Substitutions in an antibody Fv against bacterial thioredoxin

The target is bacterial thioredoxin: MSDKAVELNDDNFEESIKSGKVVLVDFWAEWCGPCKMLTPIIDELAKDFEGKAIISKVNVDNSPNIAQKYSIRSIPSILFFKDGNVEEQMVGVVPKEEITKTINDLM

The starting Fv, numbered sequentially along each chain: VH: QVQLQQSGPELVRPGASVKISCKASGYTFTAKEMNWVKQRPGQGLEWIGWIIPYNGDTKYNEKFKGKATLTVDKSSSTAFMQLSSLTSEDSAVYFCATPLTRSAFYWGQGTTVTVSS VL: DIVMTQAAFSNPVTLGTSASISCRSSKSLESSNVGNQLYWYLQRPGQSPQLLIYRASNRYSGVPDRFSGSGSGTDFALRISRVEAEDVGVYYCGQNDIDSVTFGTGTKLELK

Co-folded model of the target and the binder:
């Protein structure tokens, strides 16, 4: 049982976003300083929403085709999926409370 | 509650520049791109471009490159659009708009710019 | 660029009857990223546009159920059943592509 975000890549991305749950995807990279500031917030959310929503991340260097498909132009970017649709997007470091509200509104 | 409060009407001469503002509240300003849209009298809506306040990145409709310059001030949660080399074709209402729920626009009240000799 | 085409005027309608407003895009709005990203907005005189329909067929929160959207690909429609006086205004379809945002020229709904 993990209290950290699920890593998504080419092998599991499409299945995850079509799971029927709300799926948060944090797009990040090792070279991205602000992404590291967001990480503890995302990890807290993974714990808070265990079994309720999928809290995940995509490394844009490891999965460039996924980042390209969703036109990720700056990182960190947070995409919110429901039933395969992008329902909302946020850029940069965002307060946990606003992310939590968005997940709850989409459930 | 989300608000986008735009600056007041502008009356300007041809060849001048104007800078209009859009002050945001009720959401995290840096997290959502700010769009600008032009509406000439009796005509439709025309997208100018967006700016991402987090990092200042911009995207312009090609038609408005060189005409419009988008900037932000993060400390005041305010977006700006400067229009340069004004002509009568620039007389319009200008809206700021940000994609909120379902990626659809929430709109400011509009700023009327009138270019006259 | 994607061109969005609307007729400038609807046929005038009697209160309580139906109206239908068409929107055609120059390219398919089917997108692997987000699907049919077609929006319908109403702009009443002197006001900013307000959202009615998102993703072609989904009514936005608080929008009366007499408004419905349909269509996919290049052909879209907004239907208004039981037209009321407050429905008078200009209706815009709009699309958000990743690289651009475009709007139709607007269709004015008129009462007889």
């Amino acid at each position: 049982m993990s209290d950290k975000a699920v890593e998504l890549n080419d092998d599991n991305f499409e299945e995850s976003i079509k799971s029927g749950k709300v799926v948060l995807v944090d797009f990040w990279a090792e070279w991205c300083g602000p992404c590291k500031m967001l990480t503890p917030i995302i990890d807290e959310l993974a714990k808070d929403f265990e079994g309720k929503a999928i809290i995940s991340k995509v490394n844009v260097d490891n999965s460039p085709n996924i980042a390209q498909k969703y036109s990720i132009r700056s990182i960190p970017s947070i995409l919110f999926f429901k039933d395969g649709n992008v329902e909302e997007q946020m850029v940069g470091v965002v307060p946990k409370e606003e992310i939590t509200k968005t997940i709850n509104d989409l459930m | 509650q989300v608000q986008l409060q735009q600056s007041g009407p502008e009356l300007v001469r041809p060849g001048a520049s104007v800078k209009i503002s859009c002050k945001a509240s009720g959401y995290t300003f840096t997290a959502k791109e700010m769009n600008w849209v032009k509406q000439r009298p009796g005509q439709g809506l025309e997208w100018i471009g967006w700016i991402i306040p987090y990092n200042g990145d911009t995207k312009y409709n090609e038609k408005f490159k060189g005409k419009a310059t988008l900037t932000v001030d993060k400390s005041s949660s305010t977006a700006f659009m400067q229009l340069s080399s004004l002509t009568s074709e620039d007389s319009a209402v200008y809206f700021c708009a940000t994609p909120l729920t379902r990626s659809a626009f929430y709109w400011g009240q509009g700023t009327t710019v009138t270019v006259s000799s | 660029d994607i061109v969005m085409t609307q007729a400038a005027f609807s046929n005038p309608v009697t209160l309580g009857t139906s109206a239908s407003i068409s929107c055609r895009s120059s390219k398919s709005l089917e997108s692997s990223n987000v699907g049919n990203q077609l929006y319908w907005y109403l702009q009443r005189p002197g006001q900013s546009p307000q959202l009615l329909i998102y993703r072609a067929s989904n009514r936005y929160s608080g929008v009366p159920d007499r408004f419905s959207g349909s269509g996919s690909g290049t052909d879209f429609a907004l239907r208004i059943s039981r037209v009321e006086a407050e429905d008078v205004g200009v209706y815009y379809c709009g699309q958000n592509d990743i690289d651009s945002v475009t709007f139709g020229t607007g269709t004015k709904l008129e009462l007889k």

All structures and outcomes here are computed predictions, and none has been tested by experiment.

The first step is heavy-chain Tyr27→Arg, and the variant's predicted grip is looser than that of the starting design, which remains the template. Both side chains at this CDR-H1 position only graze target Glu98. The added positive charge forms no salt bridge with it, and the contacts do not explain the loss.

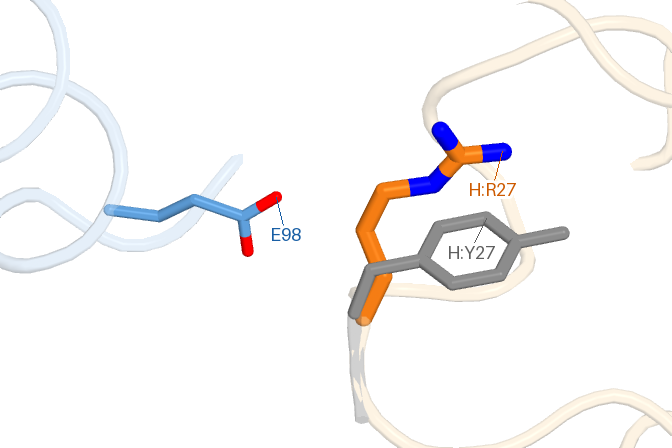
Heavy-chain Tyr27→Arg near target Glu98, with the old side chain in gray, the new one in orange and target residues in blue. These views use one predicted model apiece and draw its polar contacts as dashes; the text follows the consensus of the predictions, so the two can differ.

With heavy-chain Ile52→Leu, the binder is a stronger predicted hit than the template. Both residues pack against target Val91 from CDR-H2. Leucine keeps the hydrophobic contact but branches farther from the backbone, which may let the loop fit more closely. Leu52 is carried forward.

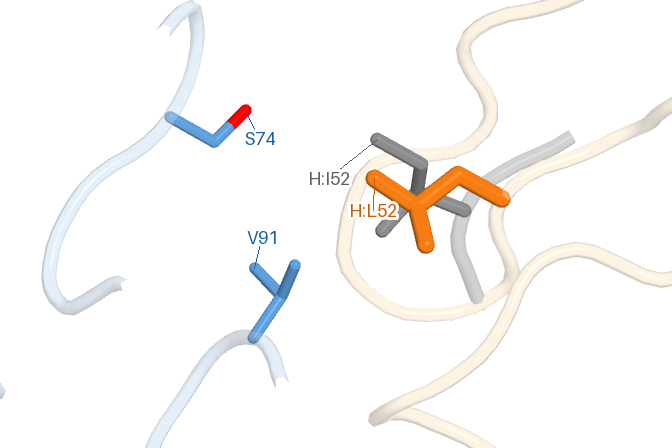
Heavy-chain Ile52→Leu with target Ser74 and Val91.

With heavy-chain Ala31→Phe in place, the binder is expected to bind far worse. In CDR-H1, the alanine rests against target Met90 and makes a backbone-to-backbone hydrogen bond with target Val91. The variant cannot be placed reliably on the target, perhaps because a ring does not fit where the backbones come so close. Ala31 stays.

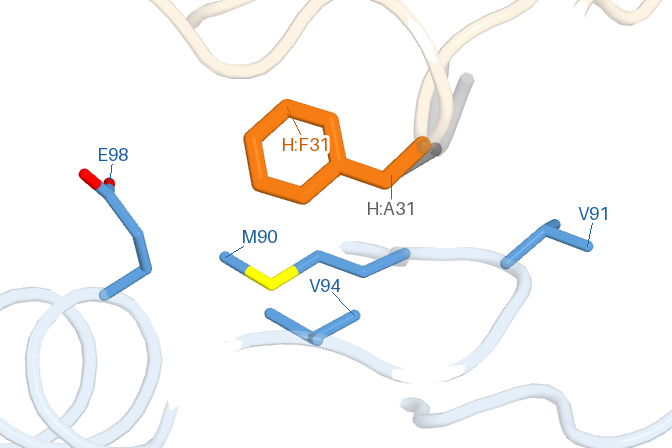
Heavy-chain Ala31→Phe with target Met90, Val91, Val94 and Glu98.

Heavy-chain Tyr54→Gly makes predicted binding far weaker. The template's CDR-H2 tyrosine lies against target Ser74, Val91 and Gly92 and hydrogen-bonds to the backbone of target Ile75. Glycine removes the whole side chain and adds flexibility, and no dependable binding mode emerges. Tyr54 is kept.

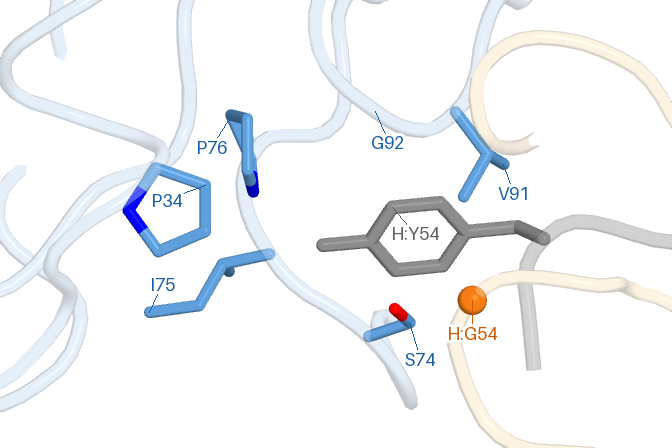
Heavy-chain Tyr54→Gly with target Ser74, Ile75, Val91 and Gly92.

Under heavy-chain Tyr54→Ser, modelled binding is far worse, and the template is unchanged. The binder's placement is again uncertain. Serine offers a hydroxyl, but it is probably too short to reach where the tyrosine's does, and it has no ring to cover target Val91 and Gly92.

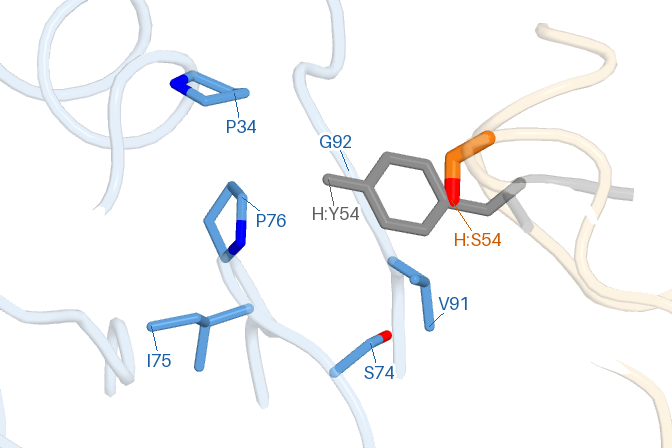
Heavy-chain Tyr54→Ser with target Ser74, Ile75, Val91 and Gly92.

The heavy-chain Ala31→Ile variant's computed grip is far looser than before. No convincing complex forms, although isoleucine is chemically a reasonable partner for target Met90. Together with the phenylalanine result, this suggests a limit on size beside the backbone hydrogen bond. The alanine is retained.

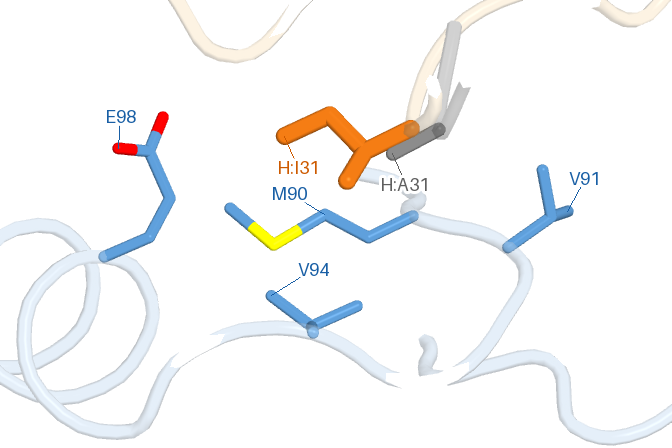
Heavy-chain Ala31→Ile with target Met90, Val91, Val94 and Glu98.

Heavy-chain Thr28→Tyr gives a predicted hit comparable to the template. The CDR-H1 threonine touches target Val94 and hydrogen-bonds to target Glu98 through both backbone and side chain. Tyrosine instead packs against target Val94, Pro95 and Glu98, while contacts elsewhere are both gained and lost. Broader packing may offset the missing hydrogen bonds, but with no net gain, Thr28 stays.

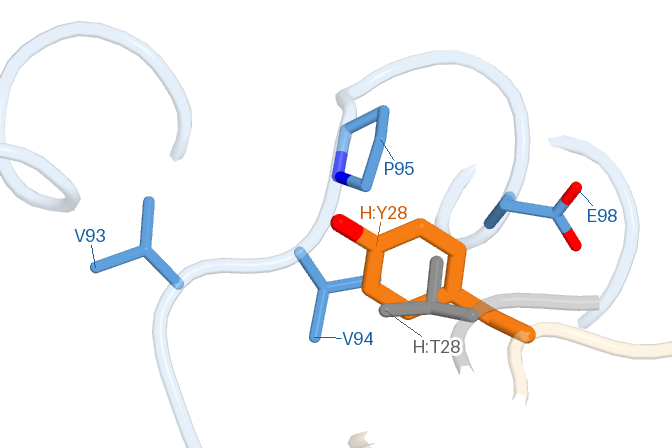
Heavy-chain Thr28→Tyr with target Val93, Val94, Pro95 and Glu98.

With light-chain Tyr54→Arg, a framework substitution, the binder is expected to bind worse. The tyrosine only skims target Glu87, whereas arginine forms a salt bridge with it. However, heavy-chain Ser103 loses its backbone hydrogen bond to that glutamate, and heavy-chain Lys32 stops packing against target Glu88. The new ion pair seems to cost more than it adds, and it is not adopted.

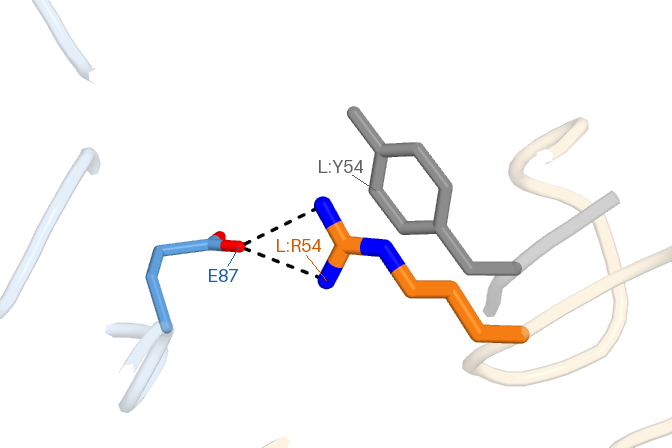
Light-chain Tyr54→Arg with target Glu87.

Heavy-chain Leu52→Tyr makes computed binding far weaker. Leucine sits against target Val91, while the tyrosine variant finds no reliable placement. Since isoleucine and leucine both fit, the site probably has room for a medium aliphatic group but not a longer, rigid ring. The template keeps Leu52.

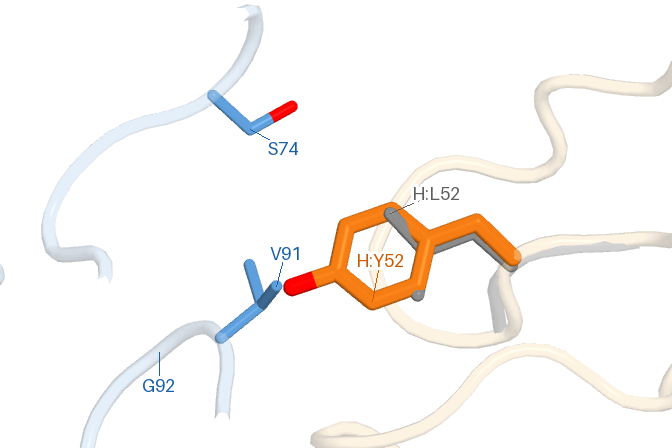
Heavy-chain Leu52→Tyr, overlaid on the earlier design's pose, with target Ser74, Val91 and Gly92.

Under heavy-chain Thr30→Trp, predicted binding is far worse. The CDR-H1 threonine makes only marginal contact with target Val91, yet tryptophan leaves the complex poorly defined. The large indole may crowd the interface or distort the loop, so a light contact need not mean spare room. Thr30 stays.

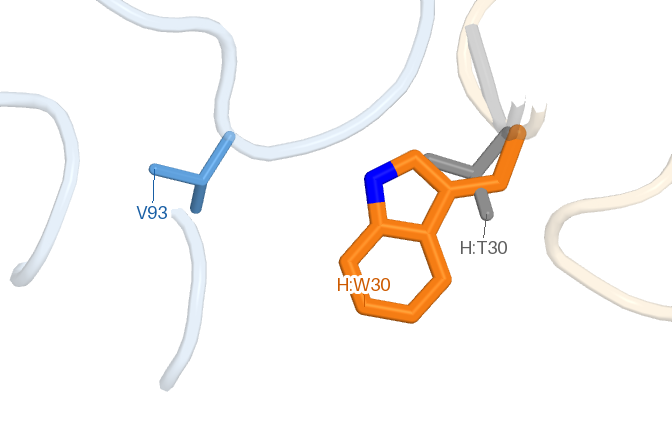
Heavy-chain Thr30→Trp, overlaid on the earlier design's pose, with target Val93.

The heavy-chain Ser103→Arg variant's modelled grip is tighter than before. This CDR-H3 position keeps its backbone-to-backbone hydrogen bond with target Glu87, and arginine adds packing against target Val86. The long side chain plausibly supplies contact surface that serine lacks, as no salt bridge appears. Arg103 joins the template.

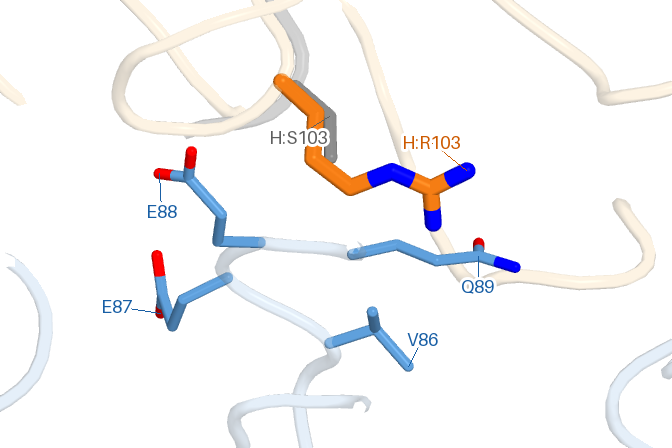
Heavy-chain Ser103→Arg with target Val86, Glu87, Glu88 and Gln89.

With heavy-chain Arg102→Tyr, the binder is a stronger predicted hit than the template. This CDR-H3 residue gives up a salt bridge to target Glu87, keeps its backbone hydrogen bond there, and now packs against target Val86 and Gln89. Light-chain Val34 gains contact with target Tyr70, while heavy-chain Arg103 leaves target Val86 and light-chain Ile98 leaves target Ser71. A ring on this strand appears to be worth more than the charge pair. Tyr102 is carried forward.

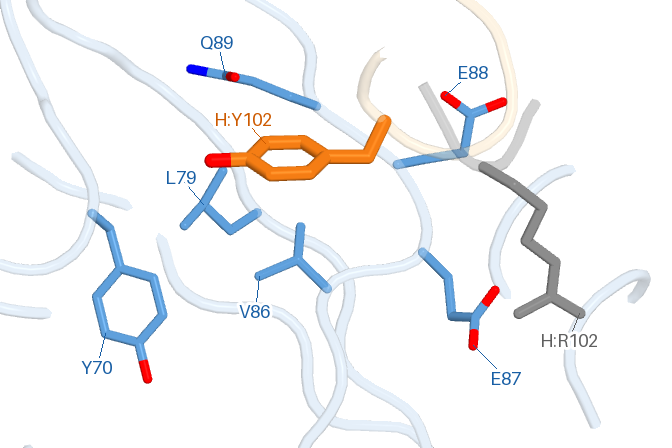
Heavy-chain Arg102→Tyr, with the old binder overlaid on the new pose, near target Val86, Glu87 and Gln89.

With heavy-chain Tyr54→His in place, the binder is expected to bind worse. Histidine still touches target Val91 and hydrogen-bonds to target Ser74, but lacks the contacts with target Gly92 and Ile75. Heavy-chain Asn55 loses its own bond to target Ser74, although the heavy-chain Tyr102 backbone gains one to target Glu88. The smaller ring seems only a partial replacement, and tyrosine is retained.

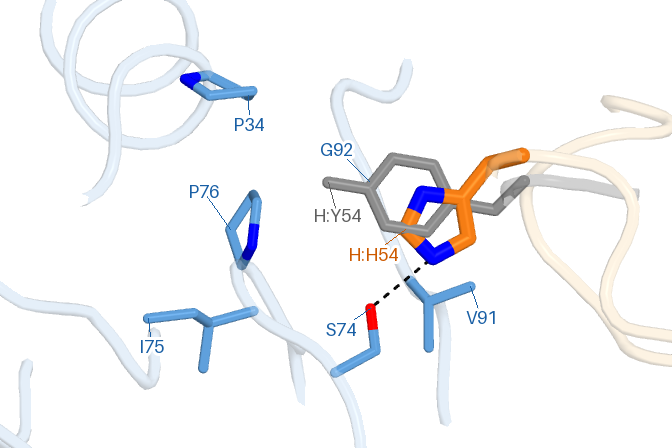
Heavy-chain Tyr54→His with target Ser74, Ile75, Val91 and Gly92.

Light-chain Val34→Lys makes predicted binding weaker. The CDR-L1 valine packs against target Tyr70, whereas lysine merely brushes target Asn85. Heavy-chain Lys32 and Arg103 gain contacts, but heavy-chain Tyr102 loses its packing and heavy-chain Thr101 its backbone bond to target Glu88. A compact nonpolar group probably suits the target's ring better and may help keep CDR-H3 seated. Val34 stays.

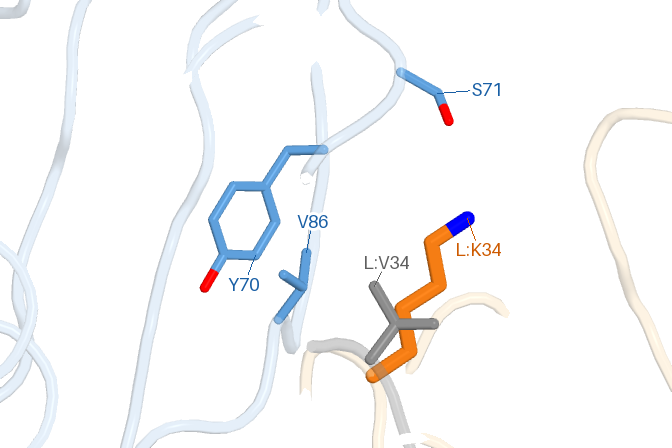
Light-chain Val34→Lys with target Tyr70, Ser71 and Val86.

Under heavy-chain Tyr54→Gly, now made on the template carrying heavy-chain Tyr102 and Arg103, modelled binding is far worse. Glycine makes no consistent contact. Heavy-chain Ala31 also loses target Met90 and heavy-chain Asn55 loses target Ser74, against one new backbone bond from heavy-chain Tyr102 to target Glu88. The revised CDR-H3 apparently cannot make up for the missing ring, and the template stands.

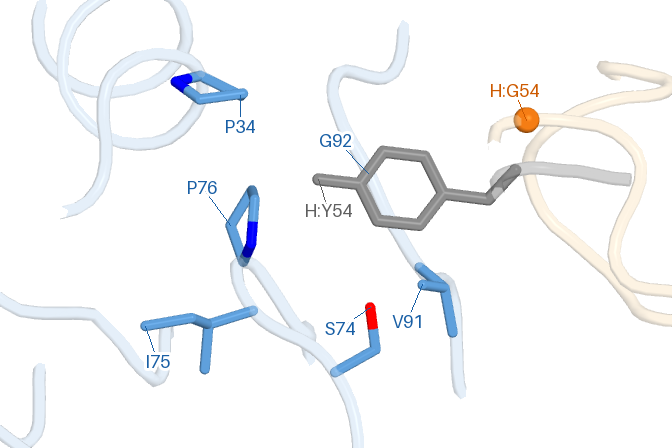
Heavy-chain Tyr54→Gly with target Ser74, Ile75, Val91 and Gly92.

The heavy-chain Arg103→Ser variant, which restores the starting residue, has a far looser predicted grip. In the template, arginine only grazes target Ser71. Serine hydrogen-bonds to target Gln89, and the binder sits differently on the target. Arginine's sparse contacts do not explain so large a loss, though it may help set the binding orientation alongside heavy-chain Tyr102. It is kept.

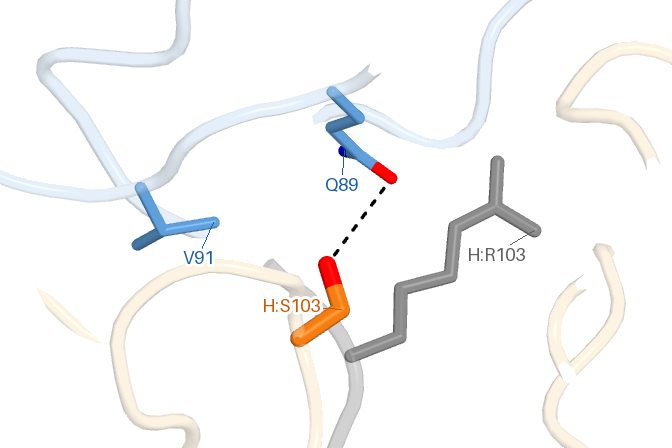
Heavy-chain Arg103→Ser, with the old binder overlaid on the new pose, near target Gln89 and Val91.

Heavy-chain Thr28→Ile gives a far weaker predicted hit than the template. Both hydrogen bonds to target Glu98 give way to nonpolar packing against that charged residue. The bonds from heavy-chain Tyr54 to target Ile75 and from heavy-chain Thr101 to target Glu88 also disappear. Tyrosine, tolerated here on an earlier template, may have compensated through wider packing that isoleucine cannot provide. Thr28 stays.

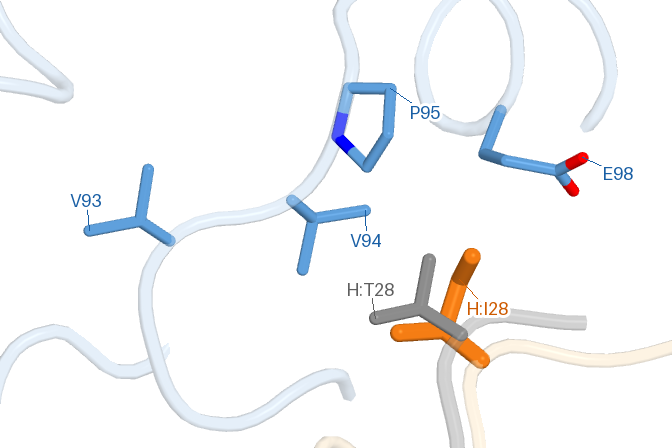
Heavy-chain Thr28→Ile with target Val93, Val94, Pro95 and Glu98.

The best design combines heavy-chain Ile52→Leu, Arg102→Tyr and Ser103→Arg. It is predicted to bind far better than the starting Fv, with a confidently modelled interface.

Its sequence is: VH: QVQLQQSGPELVRPGASVKISCKASGYTFTAKEMNWVKQRPGQGLEWIGWILPYNGDTKYNEKFKGKATLTVDKSSSTAFMQLSSLTSEDSAVYFCATPLTYRAFYWGQGTTVTVSS VL: DIVMTQAAFSNPVTLGTSASISCRSSKSLESSNVGNQLYWYLQRPGQSPQLLIYRASNRYSGVPDRFSGSGSGTDFALRISRVEAEDVGVYYCGQNDIDSVTFGTGTKLELK

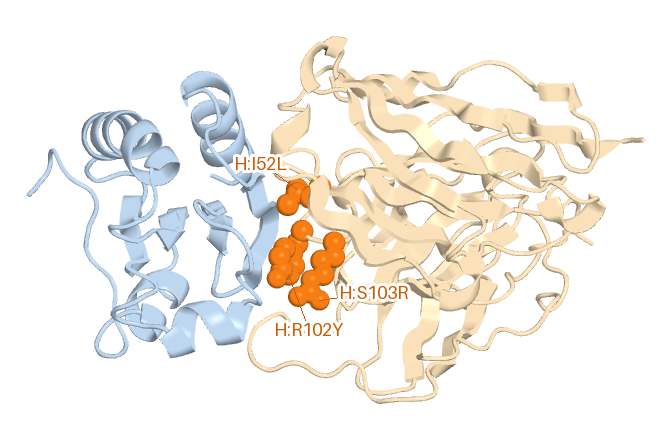
The whole final complex, with the target in pale blue, the binder in pale orange and the side chains that differ from the start as orange spheres.

The predictions favor a binder that hydrogen-bonds to the backbone of the target's strand at Glu87 and Val91, through heavy-chain positions 102 and 31. Position 31 does best with a small alanine, while position 102 benefits from a tyrosine covering target Val86 and Gln89, with arginine beside it at heavy-chain 103. In heavy-chain CDR-H2, they favor leucine at 52 and tyrosine at 54, which spans target Ser74, Ile75, Val91 and Gly92. Heavy-chain 28 suits a threonine bonded to target Glu98, with tyrosine comparable in the one setting tried, and light-chain 34 suits a valine against target Tyr70.

The modelled interface also retains salt bridges from heavy-chain Lys32 to target Glu88, light-chain Arg55 to target Glu87 and light-chain Asp99 to target Arg73, although no step substitutes these residues. The predictions argue against bulky residues at heavy-chain 30 and 31, tyrosine at heavy-chain 52, smaller residues at heavy-chain 54 and isoleucine at heavy-chain 28. They also disfavor added positive charge at heavy-chain 27 and light-chain 34 and 54, despite the glutamates on this face of the target.